Residue replacements in a minibinder for a GIY-YIG nuclease family protein

The target was a GIY-YIG nuclease family protein from Bradyrhizobium.

Target sequence: MAELTEQELHFLYTQRIDESAIMDCSWMRSHGYKWHMEREGYLWCIAPKSCYAGHRLRSRAGHCIQCDTARIAFVKRHHDTAYIYIAGSPQSKVVKIGNAIWPERRVTALNTRDYGGITDWVMLYHAKFEEAGKIEFAAHGRLFVYRRGVKEIFRCNYETAHNALMEATQGYLGEDEWERKWAATSYSFEDNA

Starting binder sequence: MPSEAYRRIERMFDEAEDIDKLSPHLAKLNEVKIAVYEAYDNGEITDVEGLEWMKGIFKDMYG

Predicted starting complex, target first:
């Protein structure tokens, strides 16, 4: 097992990463270690190969966390607990699934910033989940064929989006669940896939 | 049987994987995502291929 150097231990300390959260992948093949990290629940490793600058510490995505420490906060935020929400536009007949710390403020911002060219976004559902980024991605995947344009806006009704989200949350317990009254009937658009 | 669009996306994705800094890496991955969506919309890749590219982008972004 490769030992962490003094410099590496100091780096981890300054980044608030416990050394026990580091998987030793230095002995593994370059194309298989990420799968092992995911299976064992690790986000950080001693990688099989050093980066260009000679650093050994990488995220599970395979990127050096010593060359750009912004990657650490970015990865951590993705695996945090947050609200997952469904917003709909009755005029445009689309829905959006996103995550946010403050879901109602997020929907207000969608309207203020004209997200997707739409200004009538309405919050239809939210609930709090661990691994919110993973769940959001899985829900988007189930809705891939309904996608409109390059943004994650879907040409489907609320019930279709809600069902996709519920399937994506299997194995996770939702908290603070809220659903808009009449969402299924009021946002019953014809599916365009 | 990979299409020409599939191979173009592959080259773009490989270029993104080599970017050290987070912001330009994410910007390049967004270009890859757009290329995937456009290829699917134009019938140049299948929905299965498109989903697999989105999974690859996710893994390169977040792990």
């Amino acid at each position: 097992m490769a030992e962490l150097t003094e410099q590496e231990l100091h780096f981890l300390y300054t980044q608030r990463i416990d050394e026990s959260a580091i998987m030793d992948c230095s002995w593994m093949r370059s194309h298989g270690y990420k799968w092992h990290m995911e299976r064992e629940g690790y986000l950080w490793c001693i990688a099989p190969k050093s980066c260009y600058a000679g650093h050994r510490l990488r995220s599970r995505a395979g990127h050096c966390i010593q060359c750009d420490t912004a990657r650490i906060a970015f990865v951590k935020r993705h695996h945090d607990t947050a609200y997952i929400y469904i917003a709909g536009s009755p005029q445009s007949k689309v829905v959006k699934i996103g995550n946010a710390i403050w879901p109602e403020r997020r929907v207000t911002a969608l309207n203020t910033r004209d997200y997707g060219g739409i200004t009538d976004w309405v919050m239809l559902y939210h609930a709090k989940f661990e691994e919110a980024g993973k769940i959001e991605f899985a829900a988007h995947g189930r809705l891939f064929v309904y996608r409109r344009g390059v943004k994650e806006i879907f040409r489907c009704n609320y019930e279709t989006a809600h069902n996709a989200l519920m399937e994506a949350t299997q194995g996770y317990l939702g908290e603070d669940e809220w659903e808009r009254k009449w969402a299924a009937t009021s946002y019953s658009f014809e599916d365009n896939a | 049987m990979p299409s020409e669009a599939y191979r173009r996306i592959e080259r773009m994705f490989d270029e993104a994987e080599d970017i050290d800094k987070l912001s330009p890496h994410l910007a390049k991955l967004n270009e890859v995502k757009i290329a995937v969506y456009e290829a699917y919309d134009n019938g140049e890749i299948t929905d299965v291929e498109g989903l697999e590219w989105m999974k690859g982008i996710f893994k390169d972004m977040y792990g």

All structures and outcomes below were predicted by computation, and none was tested experimentally.

Step 1. Relative to the starting sequence, D60Y was predicted to bind much worse. D60, in the binder's third helix, had hydrogen-bonded to target H63 through both side chain and backbone. With tyrosine, no reliable binding arrangement emerged, suggesting that a bulky ring could not substitute for the small carboxylate.

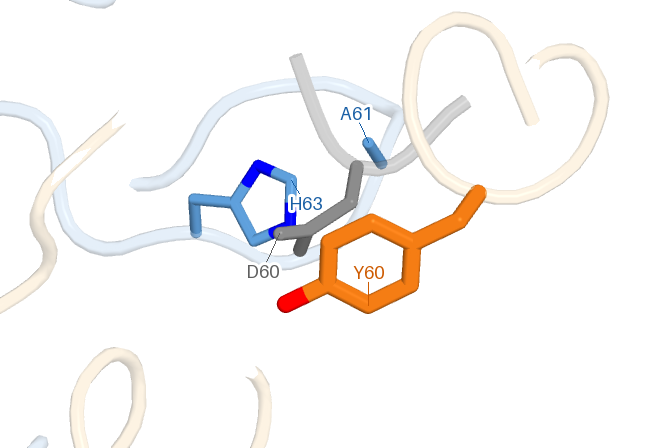
D60Y near target A61 and H63, with the old side chain gray, the new one orange and target residues blue. Dashes in these pictures mark polar contacts in a single prediction; only those that persist from model to model count as bonds in the text.

Step 2. There was reason to expect that M61I weakened binding. Both side chains lay against target F74, but binder Y37 lost its contacts with target V150 and E152 while gaining others nearby. Branched isoleucine may have fitted the third helix less well than flexible methionine.

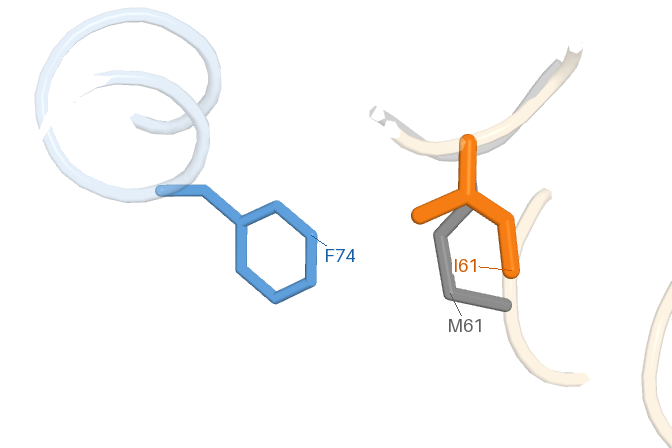
M61I beside target F74.

Step 3. L22G left the binder's predicted hold on the target looser. L22, in the second helix, had nestled against target A70, R71 and F74, its backbone hydrogen-bonding to D68. Glycine made no lasting contact and the binder shifted position, implying that leucine served as a hydrophobic anchor.

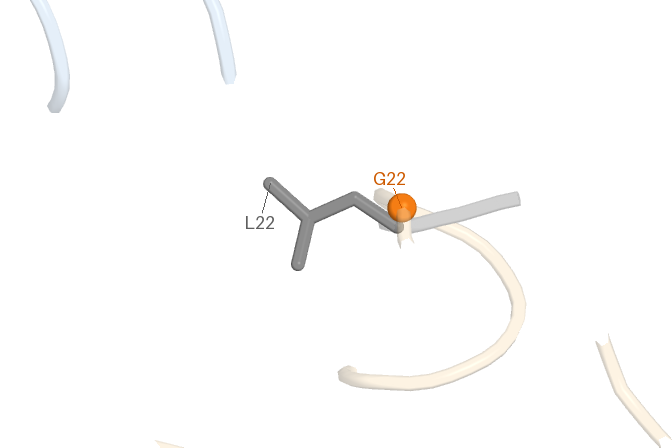
L22G, with the old binder superimposed on the new pose and no target residue near enough to draw.

Step 4. Relative to the parent sequence, still the starting design, Y37H was predicted to bind better. This second-helix histidine kept tyrosine's packing against target F144, R147 and V150, but exchanged a hydrogen bond to E152 for one from its backbone to R147. Binder D20 also gained contacts with target C64. The smaller ring may have let the binder settle differently, and the variant became the parent sequence.

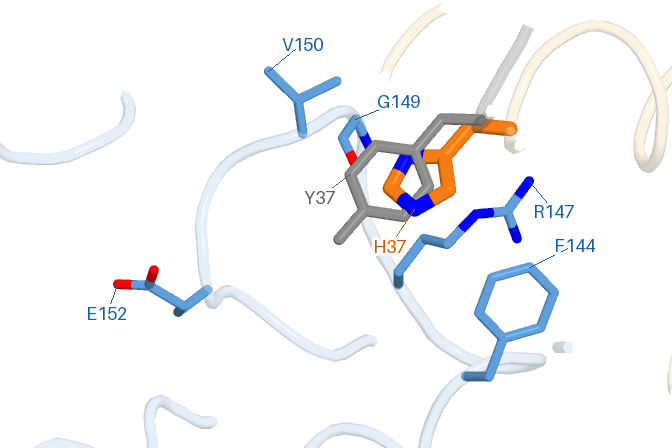
Y37H among target F144, R147, G149, V150 and E152.

Step 5. H37I was expected to weaken binding. Isoleucine still touched target R147 and V150 but lost the F144 contact and the hydrogen bond to R147, and binder D20 released target C64. The site appeared to prefer a flat ring with a polar group to a branched hydrocarbon.

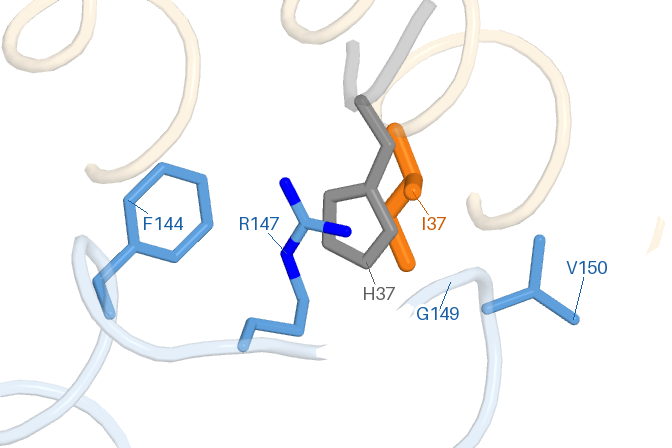
H37I among target F144, R147, G149 and V150.

Step 6. F58L loosened the modelled hold on the target. In the third helix, phenylalanine had spanned target H78 and F137, whereas leucine touched F137 and A138. Binder I34 and H37 also parted from target V150. A ring was probably needed to reach both aromatic partners.

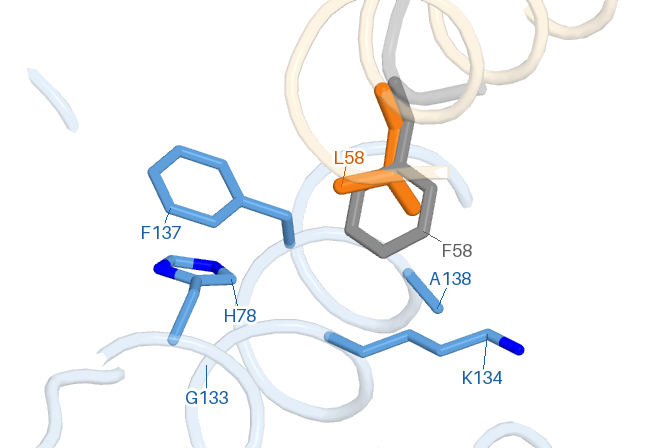
F58L near target H78, G133, K134, F137 and A138.

Step 7. Compared with the parent sequence, F58H was predicted to bind better. Histidine preserved the packing against target H78 and F137 and added a hydrogen bond to H78. That bond plausibly outweighed the loss of a backbone hydrogen bond from binder H37 and a salt bridge from binder D41, both to target R147. The replacement was carried forward alongside H37.

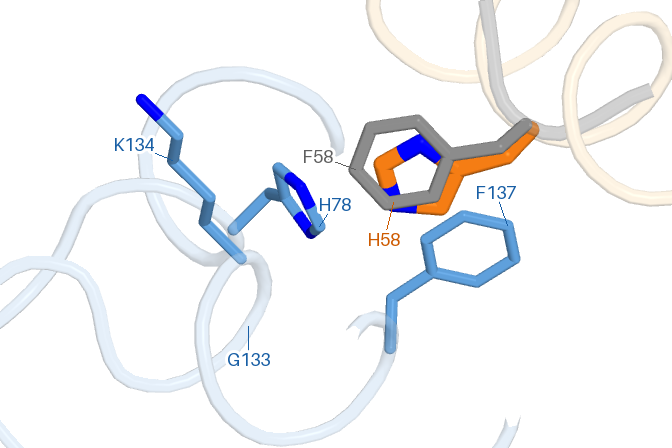
F58H near target H78, G133, K134 and F137.

Step 8. Together, M54D, K55R and G63N were expected to make binding much weaker. In the third helix, D54 placed a charge against target F137 and F144, where methionine had touched F144, and R55 only grazed F137, on which lysine had rested. The terminal N63 added hydrogen bonds to target L43, S59 and A61. Burying a carboxylate among aromatic rings may have been costly, although no replacement was isolated.

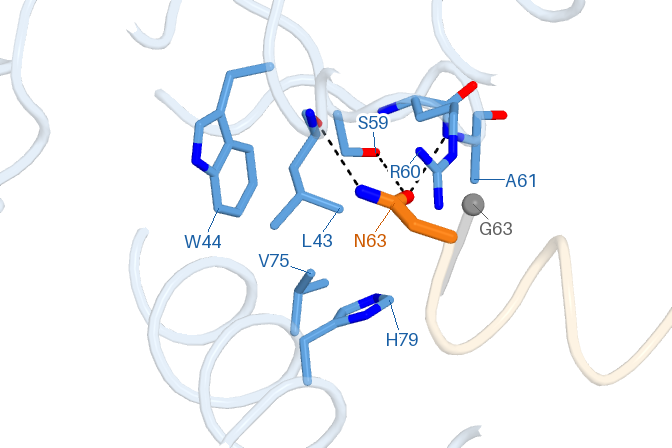
G63N near target L43, W44, S59, R60, A61, V75 and H79.

Step 9. H25D left the predicted hold far looser. H25, in the second helix, had lain against target H63 and R71 and hydrogen-bonded to R71. Although aspartate might have paired with arginine, the complex could not be modelled with confidence, suggesting that the ring's packing mattered more than complementary charge.

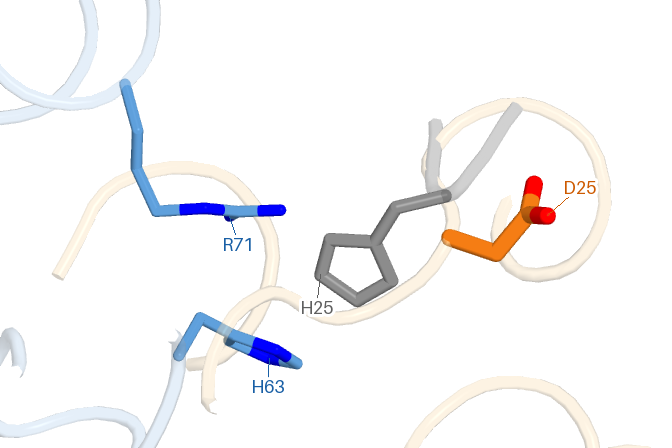
H25D near target H63 and R71, with the variant superimposed on the earlier design's pose.

Step 10. Relative to the parent sequence, K21V was predicted to bind about equally well. This loop lysine had rested on target D68, while valine merely brushed D68 and R71, and a few hydrogen bonds disappeared elsewhere. Lysine's charge seemed to contribute little, but the parent sequence was kept.

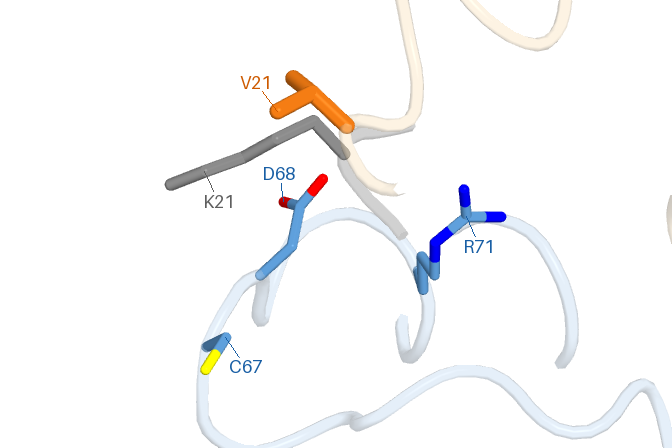
K21V near target C67, D68 and R71.

Step 11. There was reason to expect weaker binding from L51F. This third-helix leucine had sat against target G141. Phenylalanine also reached F137, but binder H37 lost contact with target F144. The larger ring may have crowded the close approach that glycine allowed.

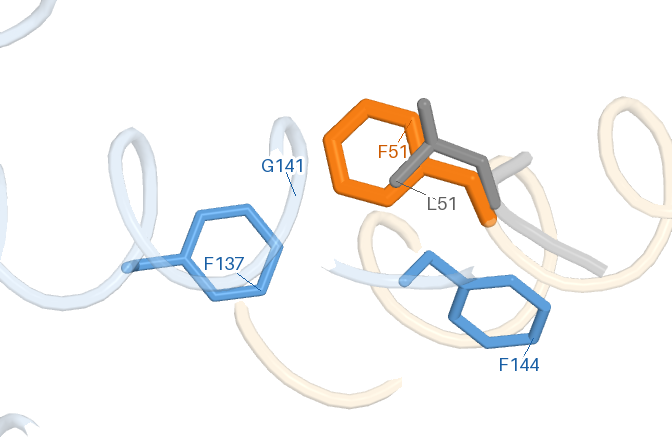
L51F beside target F137, G141 and F144.

Step 12. The combination E17R, K55M and I57L loosened the predicted hold. In the first helix, R17 gave up glutamate's marginal contact with target H63. M55 lay on target F137 as lysine had, and position 57 remained without a steady target contact. Binder I19, D20 and H37 each lost an interaction, but the contacts did not reveal which replacement was responsible.

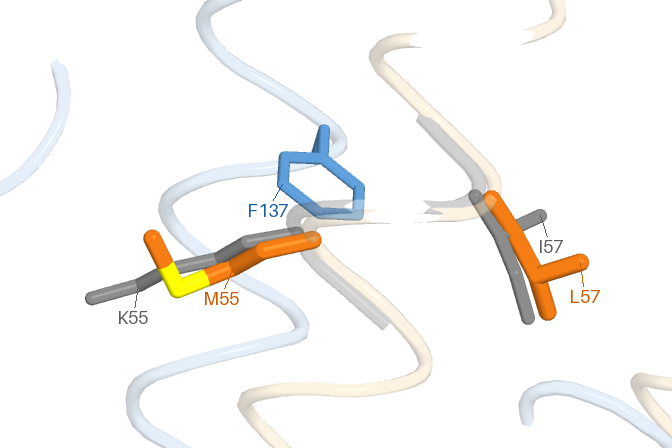
K55M and I57L, shown with target F137.

Step 13. Against the parent sequence, K55P was predicted to bind much worse. Lysine had leaned on target F137, whereas the proline variant yielded no dependable pose. Proline cannot donate a backbone hydrogen bond, so it probably distorted the third helix.

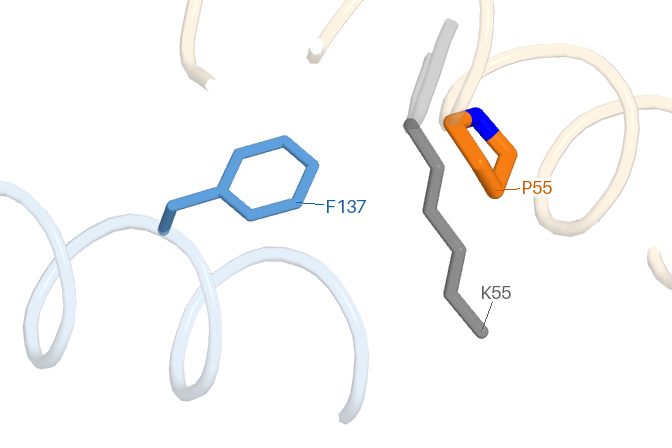
K55P near target F137, with the variant superimposed on the earlier design's pose.

Step 14. M61E, Y62F and G63V together were expected to weaken binding greatly. Binder M61 and Y62 had covered target F74, Y62 had also touched H78, and the G63 backbone had bonded to target R60. The variant could not be placed reliably. A charge facing F74, the missing hydroxyl or a bulkier terminus could each have contributed.

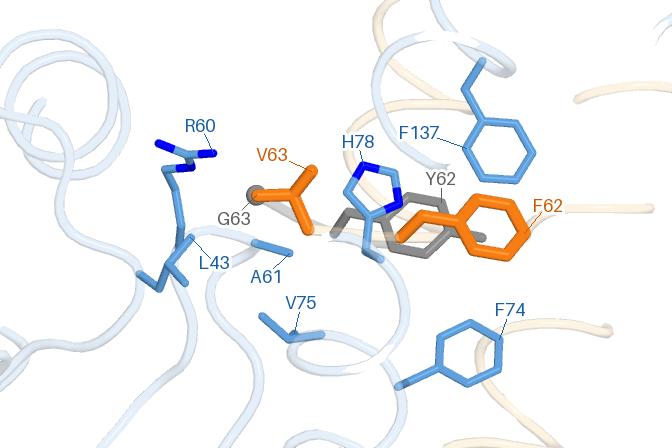
Y62F and G63V near target L43, R60, A61, F74, V75, H78 and F137.

Step 15. G63T left the modelled hold looser. Where glycine had bonded only to target R60, threonine made backbone hydrogen bonds to target S59, R60 and A61. However, binder D60 lost its backbone bond to target H63, as it had in step 8. The chain end may have needed glycine's small size and flexibility more than extra bonds.

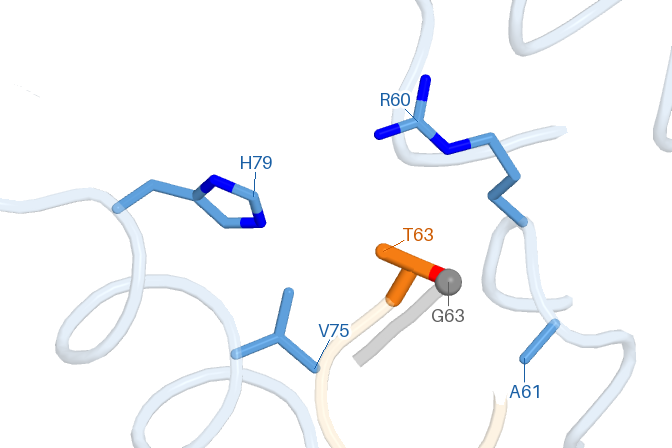
G63T near target R60, A61, V75 and H79.

Step 16. Relative to the parent sequence, E17Q, I34D and L51F were jointly predicted to bind worse. Q17 lost the faint contact with target H63, and F51 lay on target G141 as leucine had. In the second helix, D34 scarcely reached target V150, isoleucine's former hydrophobic partner. Because L51F had been unfavorable alone, the effects of the other two remained uncertain.

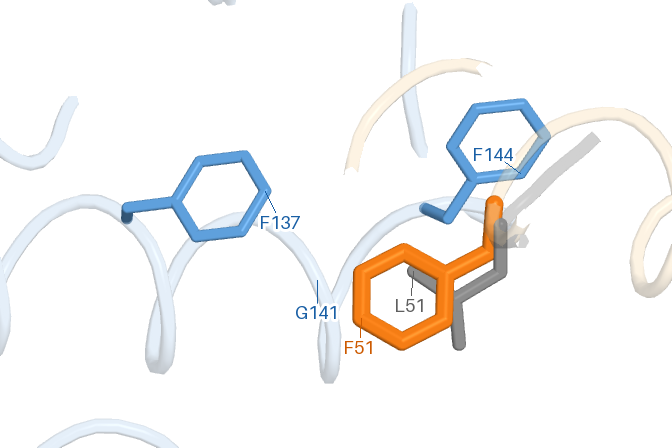
L51F in this variant, beside target F137, G141 and F144.

Step 17. There was reason to expect that D20Q, H37Y and K55Q together strengthened binding. In the loop, Q20 moved from target C64 to C67 while keeping its backbone bond to R71. Y37 retained the packing on target F144, R147 and V150 and hydrogen-bonded to E152 instead of R147, and Q55 stayed on target F137. Salt bridges returned between binder K33 and target E152 and between binder D41 and target R147. Since histidine had outperformed tyrosine in step 4, the preference at position 37 may have depended on the other replacements. All three were retained, with none individually credited.

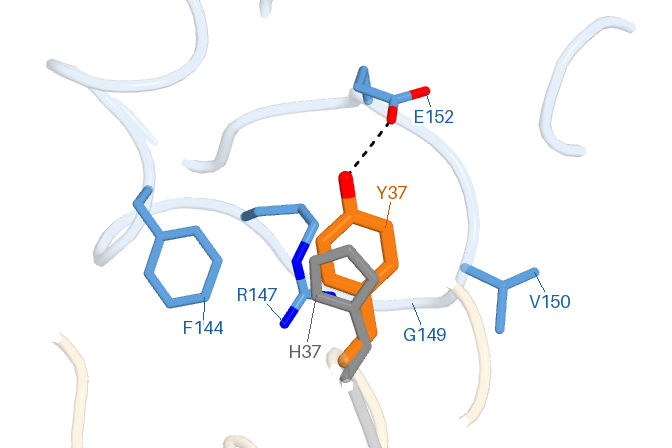
H37Y among target F144, R147, G149, V150 and E152.

The design from step 17 was the best overall and was predicted to bind much better than the start, through a confidently modelled interface. With position 37 restored to tyrosine, its net replacements were D20Q, K55Q and F58H.

Final binder sequence: MPSEAYRRIERMFDEAEDIQKLSPHLAKLNEVKIAVYEAYDNGEITDVEGLEWMQGIHKDMYG

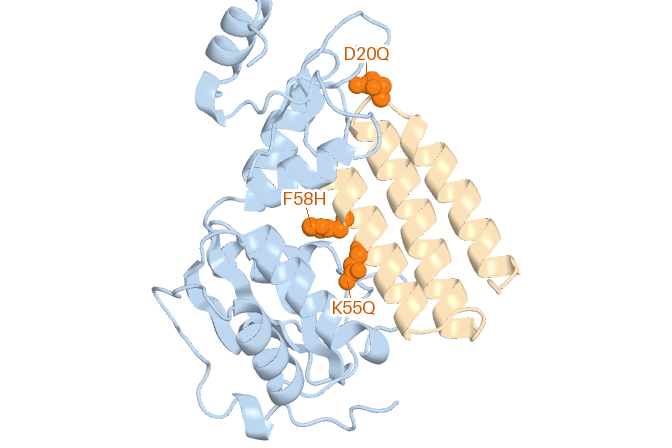
The final complex, with the target pale blue, the binder pale orange and side chains differing from the start as orange spheres.

Around target H63, R71 and F74, the predictions favored a binder with a hydrophobic leucine at 22, a histidine ring at 25, a small polar aspartate at 60 and a flexible methionine at 61. Against target F144, R147 and V150, they favored a polar aromatic residue at 37, flanked in the final design by salt bridges from binder K33 and D41. Between target H78 and F137, they preferred histidine at 58, which could both pack and hydrogen-bond. Leucine at 51 and glycine at 63 fared better than larger residues, whereas position 21 tolerated valine, and glutamines at 20 and 55 were favored as part of a combination.

The predictions argued against proline within the third helix, removal of the side chain at 22, loss of the rings at 25, 37 or 58, and added bulk at 51, 60 or 63. Less certainly, because they were tried only in combinations, acidic residues at 34, 54 and 61 appeared unsuited to the target's hydrophobic surfaces.